The binding site on this AraC family transcriptional regulator from Bradyrhizobium poses a problem of mixed chemistry. Its helices and loops place aromatic and aliphatic side chains among acidic and basic ones, so a binder must cover nonpolar surface without stranding charges away from water. All structures and binding effects described here come from prediction, and none from experiment.

Target sequence: MKWKGRHADIMARFEEALAVRNEGHLNLSGLCATIGVPERTLRLCCAEFLGISPGRYHLLRRLNRARSALRRANPDTASVSEIARDHQFTELGRFAVAYRAVFGETPSSTLRRVSNGTE

Starting design, a 93-residue minibinder: MKKKKKKKKEKENLVDIISMLIFIAFLAWRKSGSPEGFKKELEKQTDSFYDKQNKIVKFVKNSIEEEAKKSKSSEDKSKVYIEIRKIIRKSVK

Predicted starting complex, target first:
Amino acid sequence: MKWKGRHADIMARFEEALAVRNEGHLNLSGLCATIGVPERTLRLCCAEFLGISPGRYHLLRRLNRARSALRRANPDTASVSEIARDHQFTELGRFAVAYRAVFGETPSSTLRRVSNGTE
Amino acid sequence: MKKKKKKKKEKENLVDIISMLIFIAFLAWRKSGSPEGFKKELEKQTDSFYDKQNKIVKFVKNSIEEEAKKSKSSEDKSKVYIEIRKIIRKSVK
Repeated sequence: MKWKGRHADIMARFEEALAVRNEGHLNLSGLCATIGVPERTLRLCCAEFLGISPGRYHLLRRLNRARSALRRANPDTASVSEIARDHQFTELGRFAVAYRAVFGETPSSTLRRVSNGTE
Repeated sequence: MKKKKKKKKEKENLVDIISMLIFIAFLAWRKSGSPEGFKKELEKQTDSFYDKQNKIVKFVKNSIEEEAKKSKSSEDKSKVYIEIRKIIRKSVK
């Protein structure tokens, strides 16, 4: 009981630290120092709560945030390469491959997609 | 074989991204104290991209409502989240 609550707190701090650091490479040791837990503890919490590694979560988090940016961007003025760089992807080709593998469409397709909803 | 292996990898990627989105909604639920906050955040994260997964979203929302009636603490919320995540990973594989 006490154990599960502590792990949920660790996971909340993990997400907050990722938001603040905004880094391309996951510096796991620095992250753990900020959170105040050993690296093995963070890995166990991630396995329990996410079923994936901290590094995998970091990648998916950046891809999802890039998708949100692509959906909101003006396709006439926005650049896929700029949005990728804004989310710390230095190689556009690798970004596009990872993005398509996760979301099932290219970043360019997301950018050109027009919302037909009211919002 | 290559086609089958690629399809399996795509399923794993989908499970991983859905797990992340549900986790983000869980954090919103923890912060707000309201299962309505979780449901709203989950719907927001599951737009047209996740149309195929609407059954999973509905299942998660219903499961949260049922367990929220039984649960009063943040530790109980964490237990609910973990059980739902396990079910989702099994149902997509």

Binder helix 1 runs along the site, with I17, M20, F23, F26 and L27 against largely nonpolar surface and with D16 and R30 paired with target R56 and D9. Binder helix 4 meets the region around target F49. Each trial modifies the incumbent, the best design so far, and is compared with it.

## Trial 1: position 21

L21F leaves predicted affinity essentially unchanged. In helix 1, leucine and phenylalanine both only graze target N64, so the ring adds little buried surface. The starting design remains the incumbent.

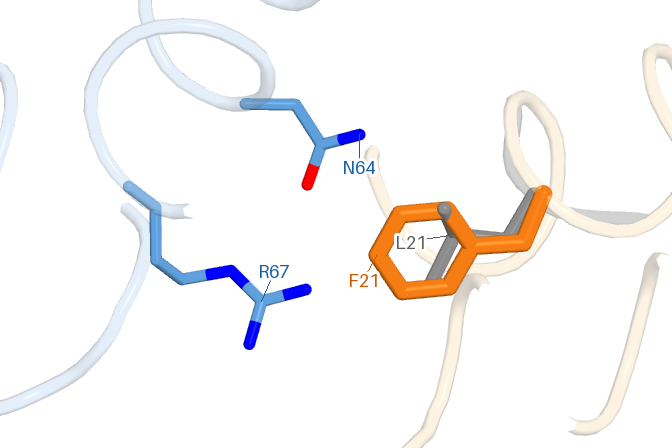
L21F beside target N64 and R67, with the old side chain in gray, the new one in orange and target residues in blue. Here and below, any dashes link polar atoms that lie close in one sampled model; the discussion ignores those that don't recur across predictions.

## Trial 2: position 48

S48K makes no appreciable difference to the prediction. The loop serine lightly touches target R71 and R113, whereas lysine finds no lasting partner, plausibly because it turns away from like charges. It is not retained.

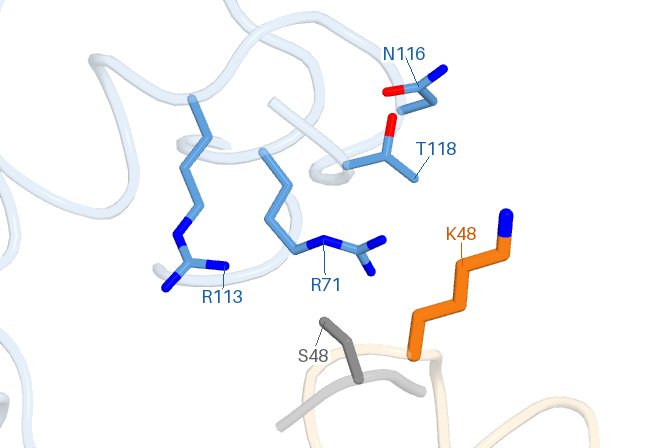
S48K with target R71, R113, N116 and T118.

## Trial 3: positions 13, 17, 21 and 27

N13Q+I17R+L21W+L27A comes out behind in the prediction. Binder R17 and W21 add hydrogen bonds to the target's V102 backbone and N64, respectively. However, Q13 loses the bond to the target's A101 backbone, A27 no longer reaches target A12 and E15, and the binder shifts. The new polar contacts apparently fail to compensate, though no single substitution can be blamed.

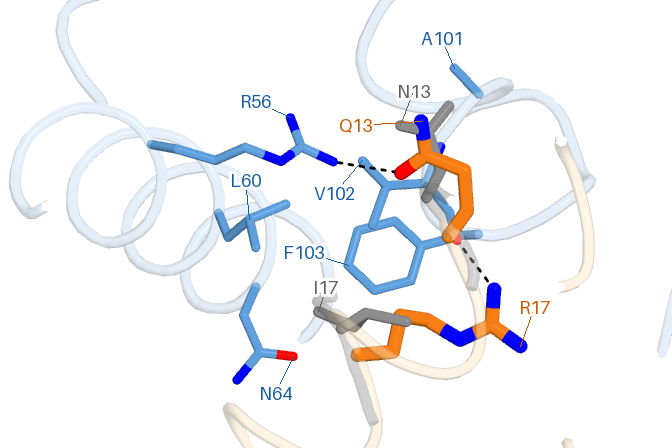
I17R and N13Q among target R56, L60, N64, A101, V102 and F103.

## Trial 4: positions 20, 23, 24 and 75

With M20R+F23I+I24N+E75K, predicted affinity falls sharply, and the binder can no longer be placed reliably. In the incumbent, M20 lies against target Y57, L60, R61 and N64, and F23 against target M11, L50 and Y57. Introducing a charge and removing a ring in this largely nonpolar patch are the likeliest causes, since binder I24 and E75 make little or no contact.

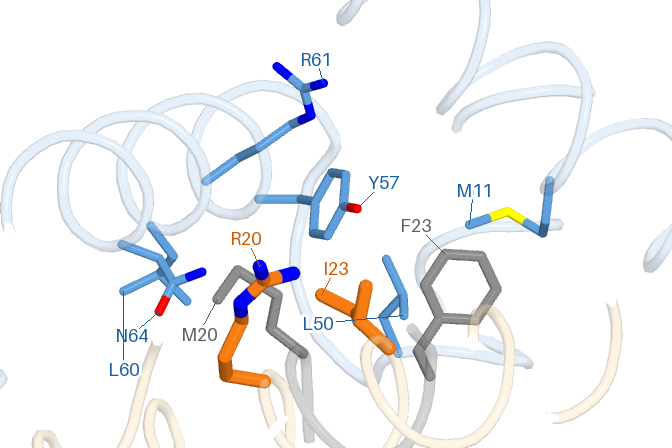
M20R and F23I with target M11, L50, Y57, L60, R61 and N64.

## Trial 5: positions 17, 45, 67 and 81

I17M+Q45N+E67K+Y81F is level with the incumbent in the prediction and is not kept. The flexible M17 preserves contact with target V102 and F103 and extends to L60 and N64. Binder F81 still meets target F49 but lacks the hydroxyl that bonded to its backbone. Gain and loss may cancel, while contacts at binder positions 45 and 67 stay marginal or absent.

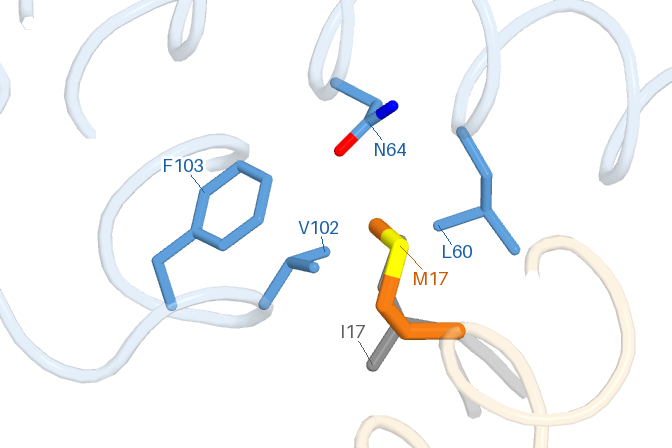
I17M with target L60, N64, V102 and F103.

## Trial 6: positions 17, 23, 47 and 75

I17W+F23L+D47I+E75H is expected to hurt binding severely, and no dependable bound arrangement emerges. Tryptophan may crowd target V102 and F103, leucine may underfill the space beside target M11, L50 and Y57, and isoleucine cannot reproduce the salt bridge from binder D47 to target R71. These possibilities cannot be separated.

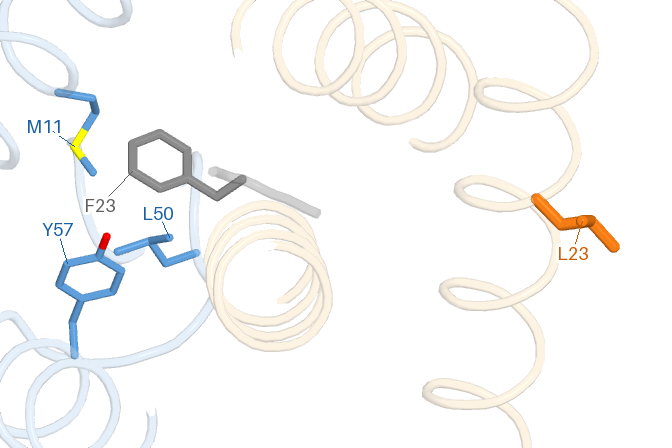
F23L laid onto the earlier design's pose, with target M11, L50 and Y57.

## Trial 7: positions 10, 17, 21 and 35

With E10L+I17M+L21F+P35V, the modelled interaction gets stronger. Binder M17 adds target L60 to its contacts with V102 and F103, F21 settles against target N64, and L10 brushes target A101. Binder V35, in helix 2, stays off the interface, while the unchanged F26 gains contact with target A8.

Broader nonpolar coverage by helix 1 is a reasonable explanation. Yet L21F alone was neutral, as was the earlier set containing I17M, so the credit belongs to the combination. All four substitutions enter the new incumbent.

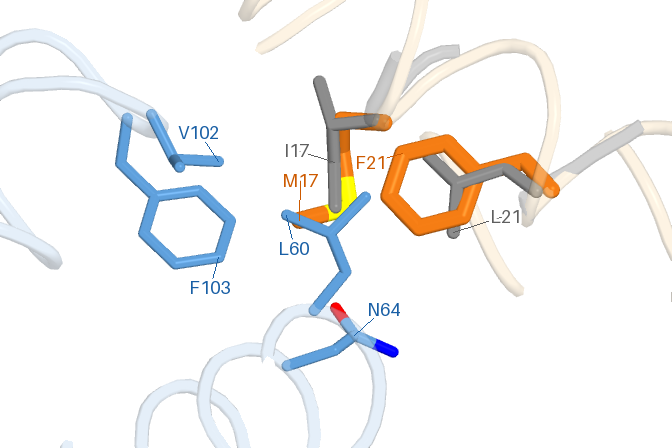
I17M and L21F with target L60, N64, V102 and F103.

## Trial 8: position 29

W29F lowers predicted affinity. Neither ring makes sustained contact with the target, so direct contacts do not explain the result. Elsewhere, binder F26 loses target A8 and binder S78 loses target F49, although binder S48 gains a hydrogen bond to target R67. The tryptophan may support the binder's own structure, and it stays.

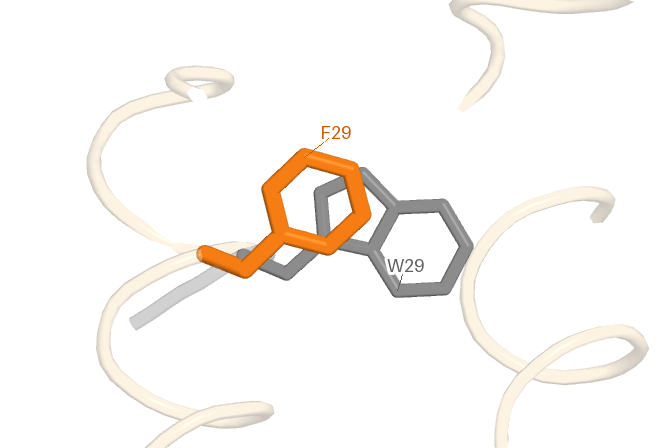
W29F, with no target residue close enough to be drawn.

## Trial 9: positions 19, 21, 45 and 81

For S19D+F21L+Q45N+Y81F, the modelled interaction is about as strong as before. Binder L21 and N45 both remain in contact with target N64, and D19 only skims target L50. Binder F81 loses the hydrogen bond to target F49 and loosens against it. Helix 1 trades contacts, with I24 taking up target Y57 as F23 releases it, which may offset the loss. The incumbent stands.

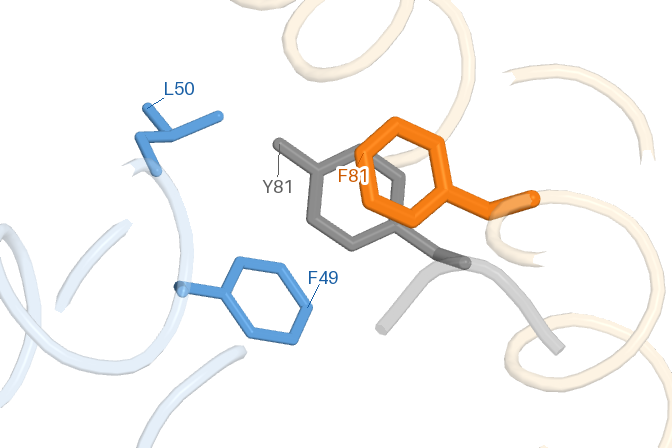
Y81F beside target F49 and L50.

## Trial 10: positions 20, 21, 30 and 45

M20R+F21L+R30M+Q45Y comes out far behind in the prediction, with no trustworthy placement of the binder. Arginine again replaces the methionine lying against target L60 and R61, where burial and like-charge repulsion could both be costly. R30M also removes the group that formed a salt bridge with target D9, so M20R is a recurring suspect but not an isolated cause.

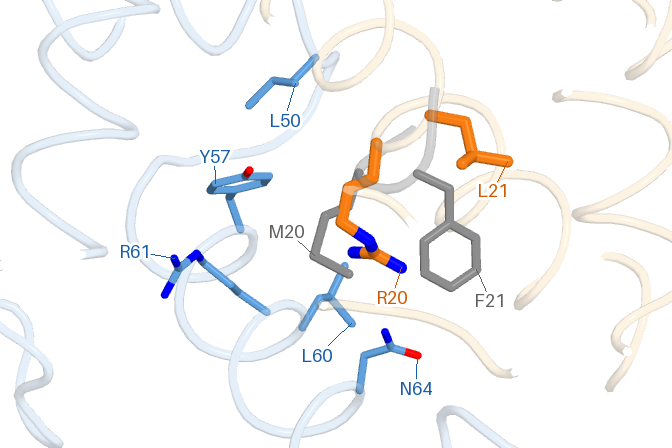
M20R and F21L with target L50, Y57, L60, R61 and N64.

## Trial 11: positions 21, 49, 50 and 85

F21Y+F49W+Y50W+R85E is expected to hurt binding. Binder Y21 adds a hydrogen bond to target N64, but W49 in the binder's loop gives up contact with target F103, and W50 remains off the interface. In helix 4, E85 loses the arginine's hydrogen bond to the target E48 backbone and its close fit against target F49 and L50. A carboxylate probably suits this acidic and nonpolar neighbourhood poorly, though its effect is not isolated.

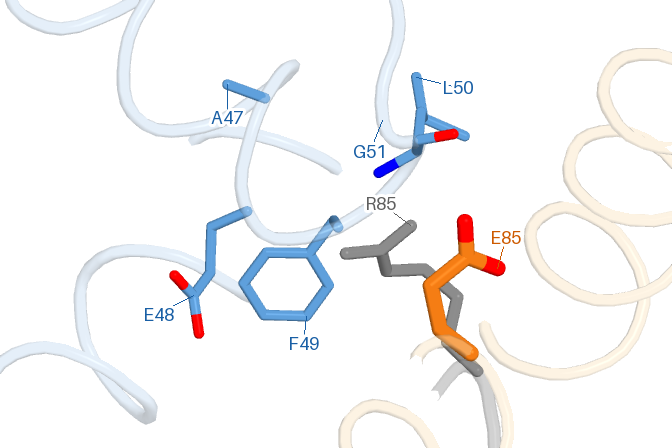
R85E with target A47, E48, F49, L50 and G51.

## Trial 12: position 85

R85M raises predicted affinity and is carried into the incumbent. The contacts do not explain the gain: methionine gives up the hydrogen bond to the target E48 backbone and only lightly touches target F49 and L50. One possibility is that a neutral side chain costs less to shield from water here than a charged one, which would also fit the result with glutamate.

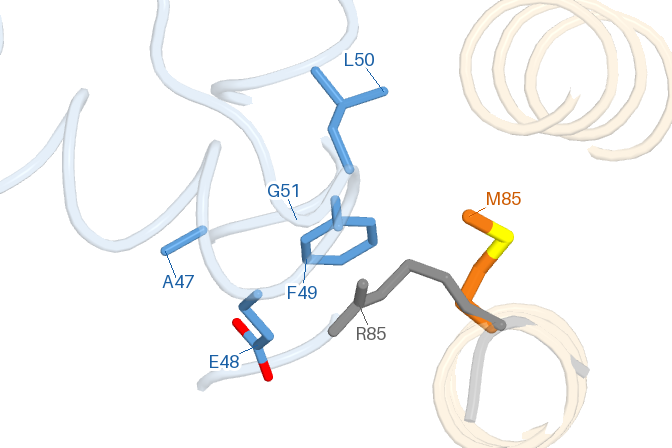
R85M with target A47, E48, F49, L50 and G51.

## Trial 13: positions 16, 21, 27 and 75

D16E+F21L+L27R+E75D makes the modelled interaction much weaker. Binder E16 keeps the salt bridge to target R56, and R27 forms one with target E15 while losing target A12. Binder L21 and D75 disengage from target N64 and K2, respectively, and binder N13 loosens against target A101. An added ion pair apparently does not make up for these scattered losses.

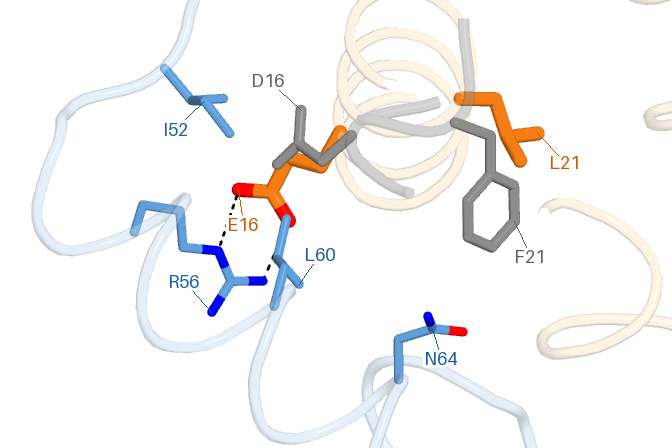
D16E and F21L with target I52, R56, L60 and N64.

## Trial 14: positions 13, 75, 78 and 89

Predicted affinity falls steeply with N13E+E75W+S78W+R89N. Binder E13 forms a salt bridge with target R56 but, lacking an amide donor, loses the hydrogen bond to the target A101 backbone. In helix 4, none of the new side chains engages the target. The bond from binder R89 to the target L50 backbone disappears, and binder I82 leaves target E48 and F49. Either region could account for the decline.

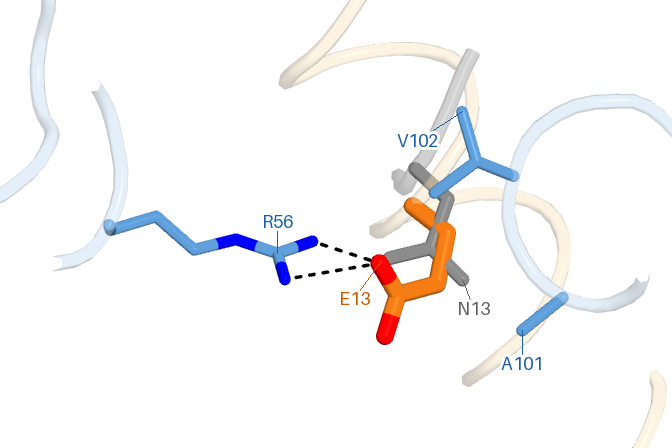
N13E with target R56, A101 and V102.

## Trial 15: position 19

S19T has no clear effect on predicted binding. The added methyl group plausibly accounts for firmer contact with target L50, but binder D16 loses target I52 and binder R30 loses a hydrogen bond to the target A8 backbone. Serine is retained.

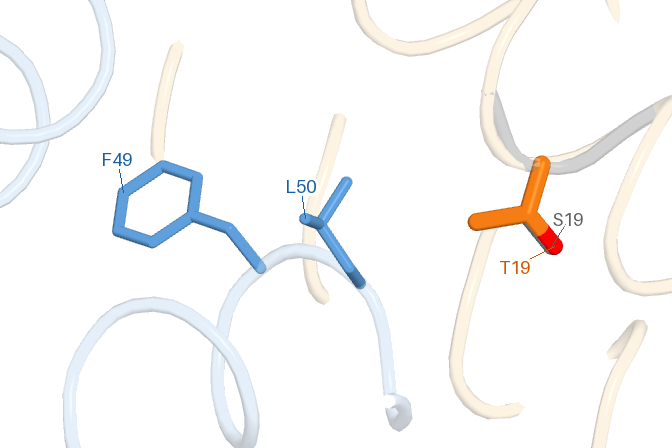
S19T beside target F49 and L50.

## Trial 16: position 23

F23K comes out far behind in the prediction. The phenylalanine lies among target M11, E15, L50 and Y57, whereas lysine leaves them to contact target F49 and bond to its backbone. The binder shifts, and its D16 loses the salt bridge to target R56. As a lone substitution, this result suggests that the ring seats helix 1 in a way that a slender, charged chain cannot.

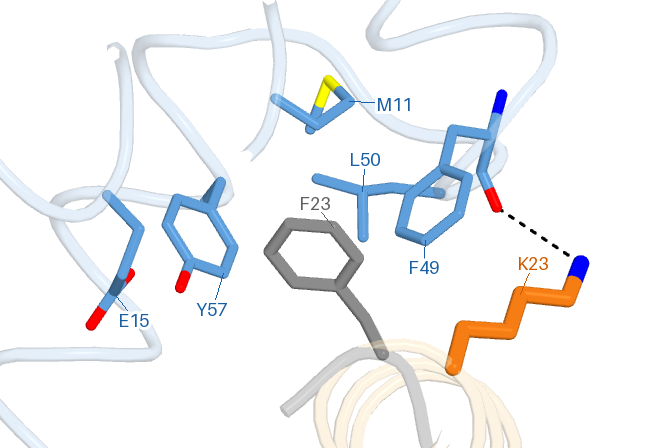
F23K with target M11, E15, F49, L50 and Y57.

## Trial 17: positions 16, 23, 24 and 75

D16Q+F23S+I24S+E75F is expected to hurt binding greatly, and the binder's position becomes uncertain. Glutamine lacks the charge that paired with target R56, serine at 23 is too small to replace the ring, and phenylalanine replaces an acid beside target K2. Binder I24 had only grazed target Y57. Losing F23 could suffice, given the preceding trial, so the cost of D16Q is unresolved.

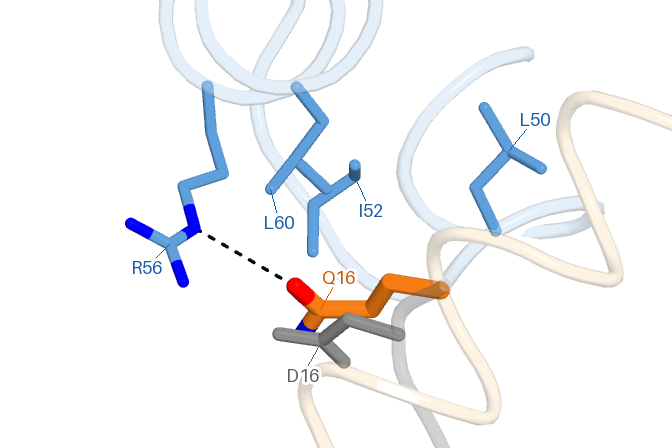
D16Q with target L50, I52, R56 and L60.

## Trial 18: position 89

With R89I, the modelled interaction gets weaker. Isoleucine preserves contact with target G51 but cannot donate a side-chain hydrogen bond to the target L50 backbone. Binder K93 gains a bond to the G51 backbone, apparently without compensating. This exposed loop seems to favor a long polar donor, and arginine stays.

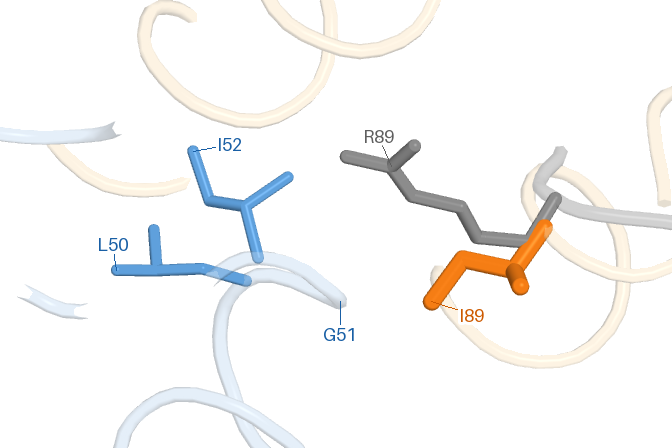
R89I with target L50, G51 and I52.

## What the predictions favor

The best design is the incumbent from trial 12, which carries E10L+I17M+L21F+P35V+R85M. Its predicted binding is far stronger than that of the starting design, and its interface is modelled with confidence.

Final design: MKKKKKKKKLKENLVDMISMFIFIAFLAWRKSGSVEGFKKELEKQTDSFYDKQNKIVKFVKNSIEEEAKKSKSSEDKSKVYIEIMKIIRKSVK

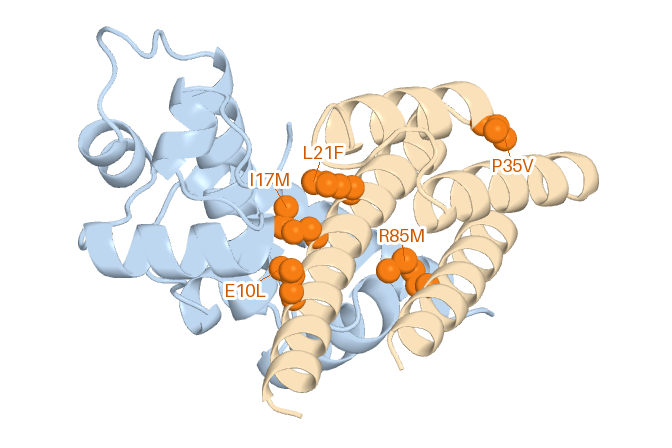
The final complex, with the target in pale blue, the binder in pale orange and side chains that differ from the start as orange spheres.

The predictions favor a nonpolar face on binder helix 1. Phenylalanine at 23, against target M11, L50 and Y57, has the clearest support, since every variant replacing it falls far behind. Methionine at 20 spans target Y57 to N64, and leucine at 27 covers target A12, although both were changed only in combinations. Methionine at 17 and phenylalanine at 21 extend this face as part of a favorable set.

Around that face, the favored design keeps specific polar partners: binder N13 for the target A101 backbone, D16 for target R56 and R30 for target D9. On helix 4, the predictions prefer neutral methionine at 85, beside target F49 and L50, and hydrogen-bonding arginine at 89. Binder Y81 and I82 also cover target F49, though the tyrosine's hydroxyl appears dispensable.

The changes to avoid are a charge or a smaller side chain at binder position 23, probably arginine at 20, and replacement of W29, which matters in the prediction despite lying off the interface. New hydrogen bonds or salt bridges are not expected to help when they come at the expense of the existing nonpolar fit.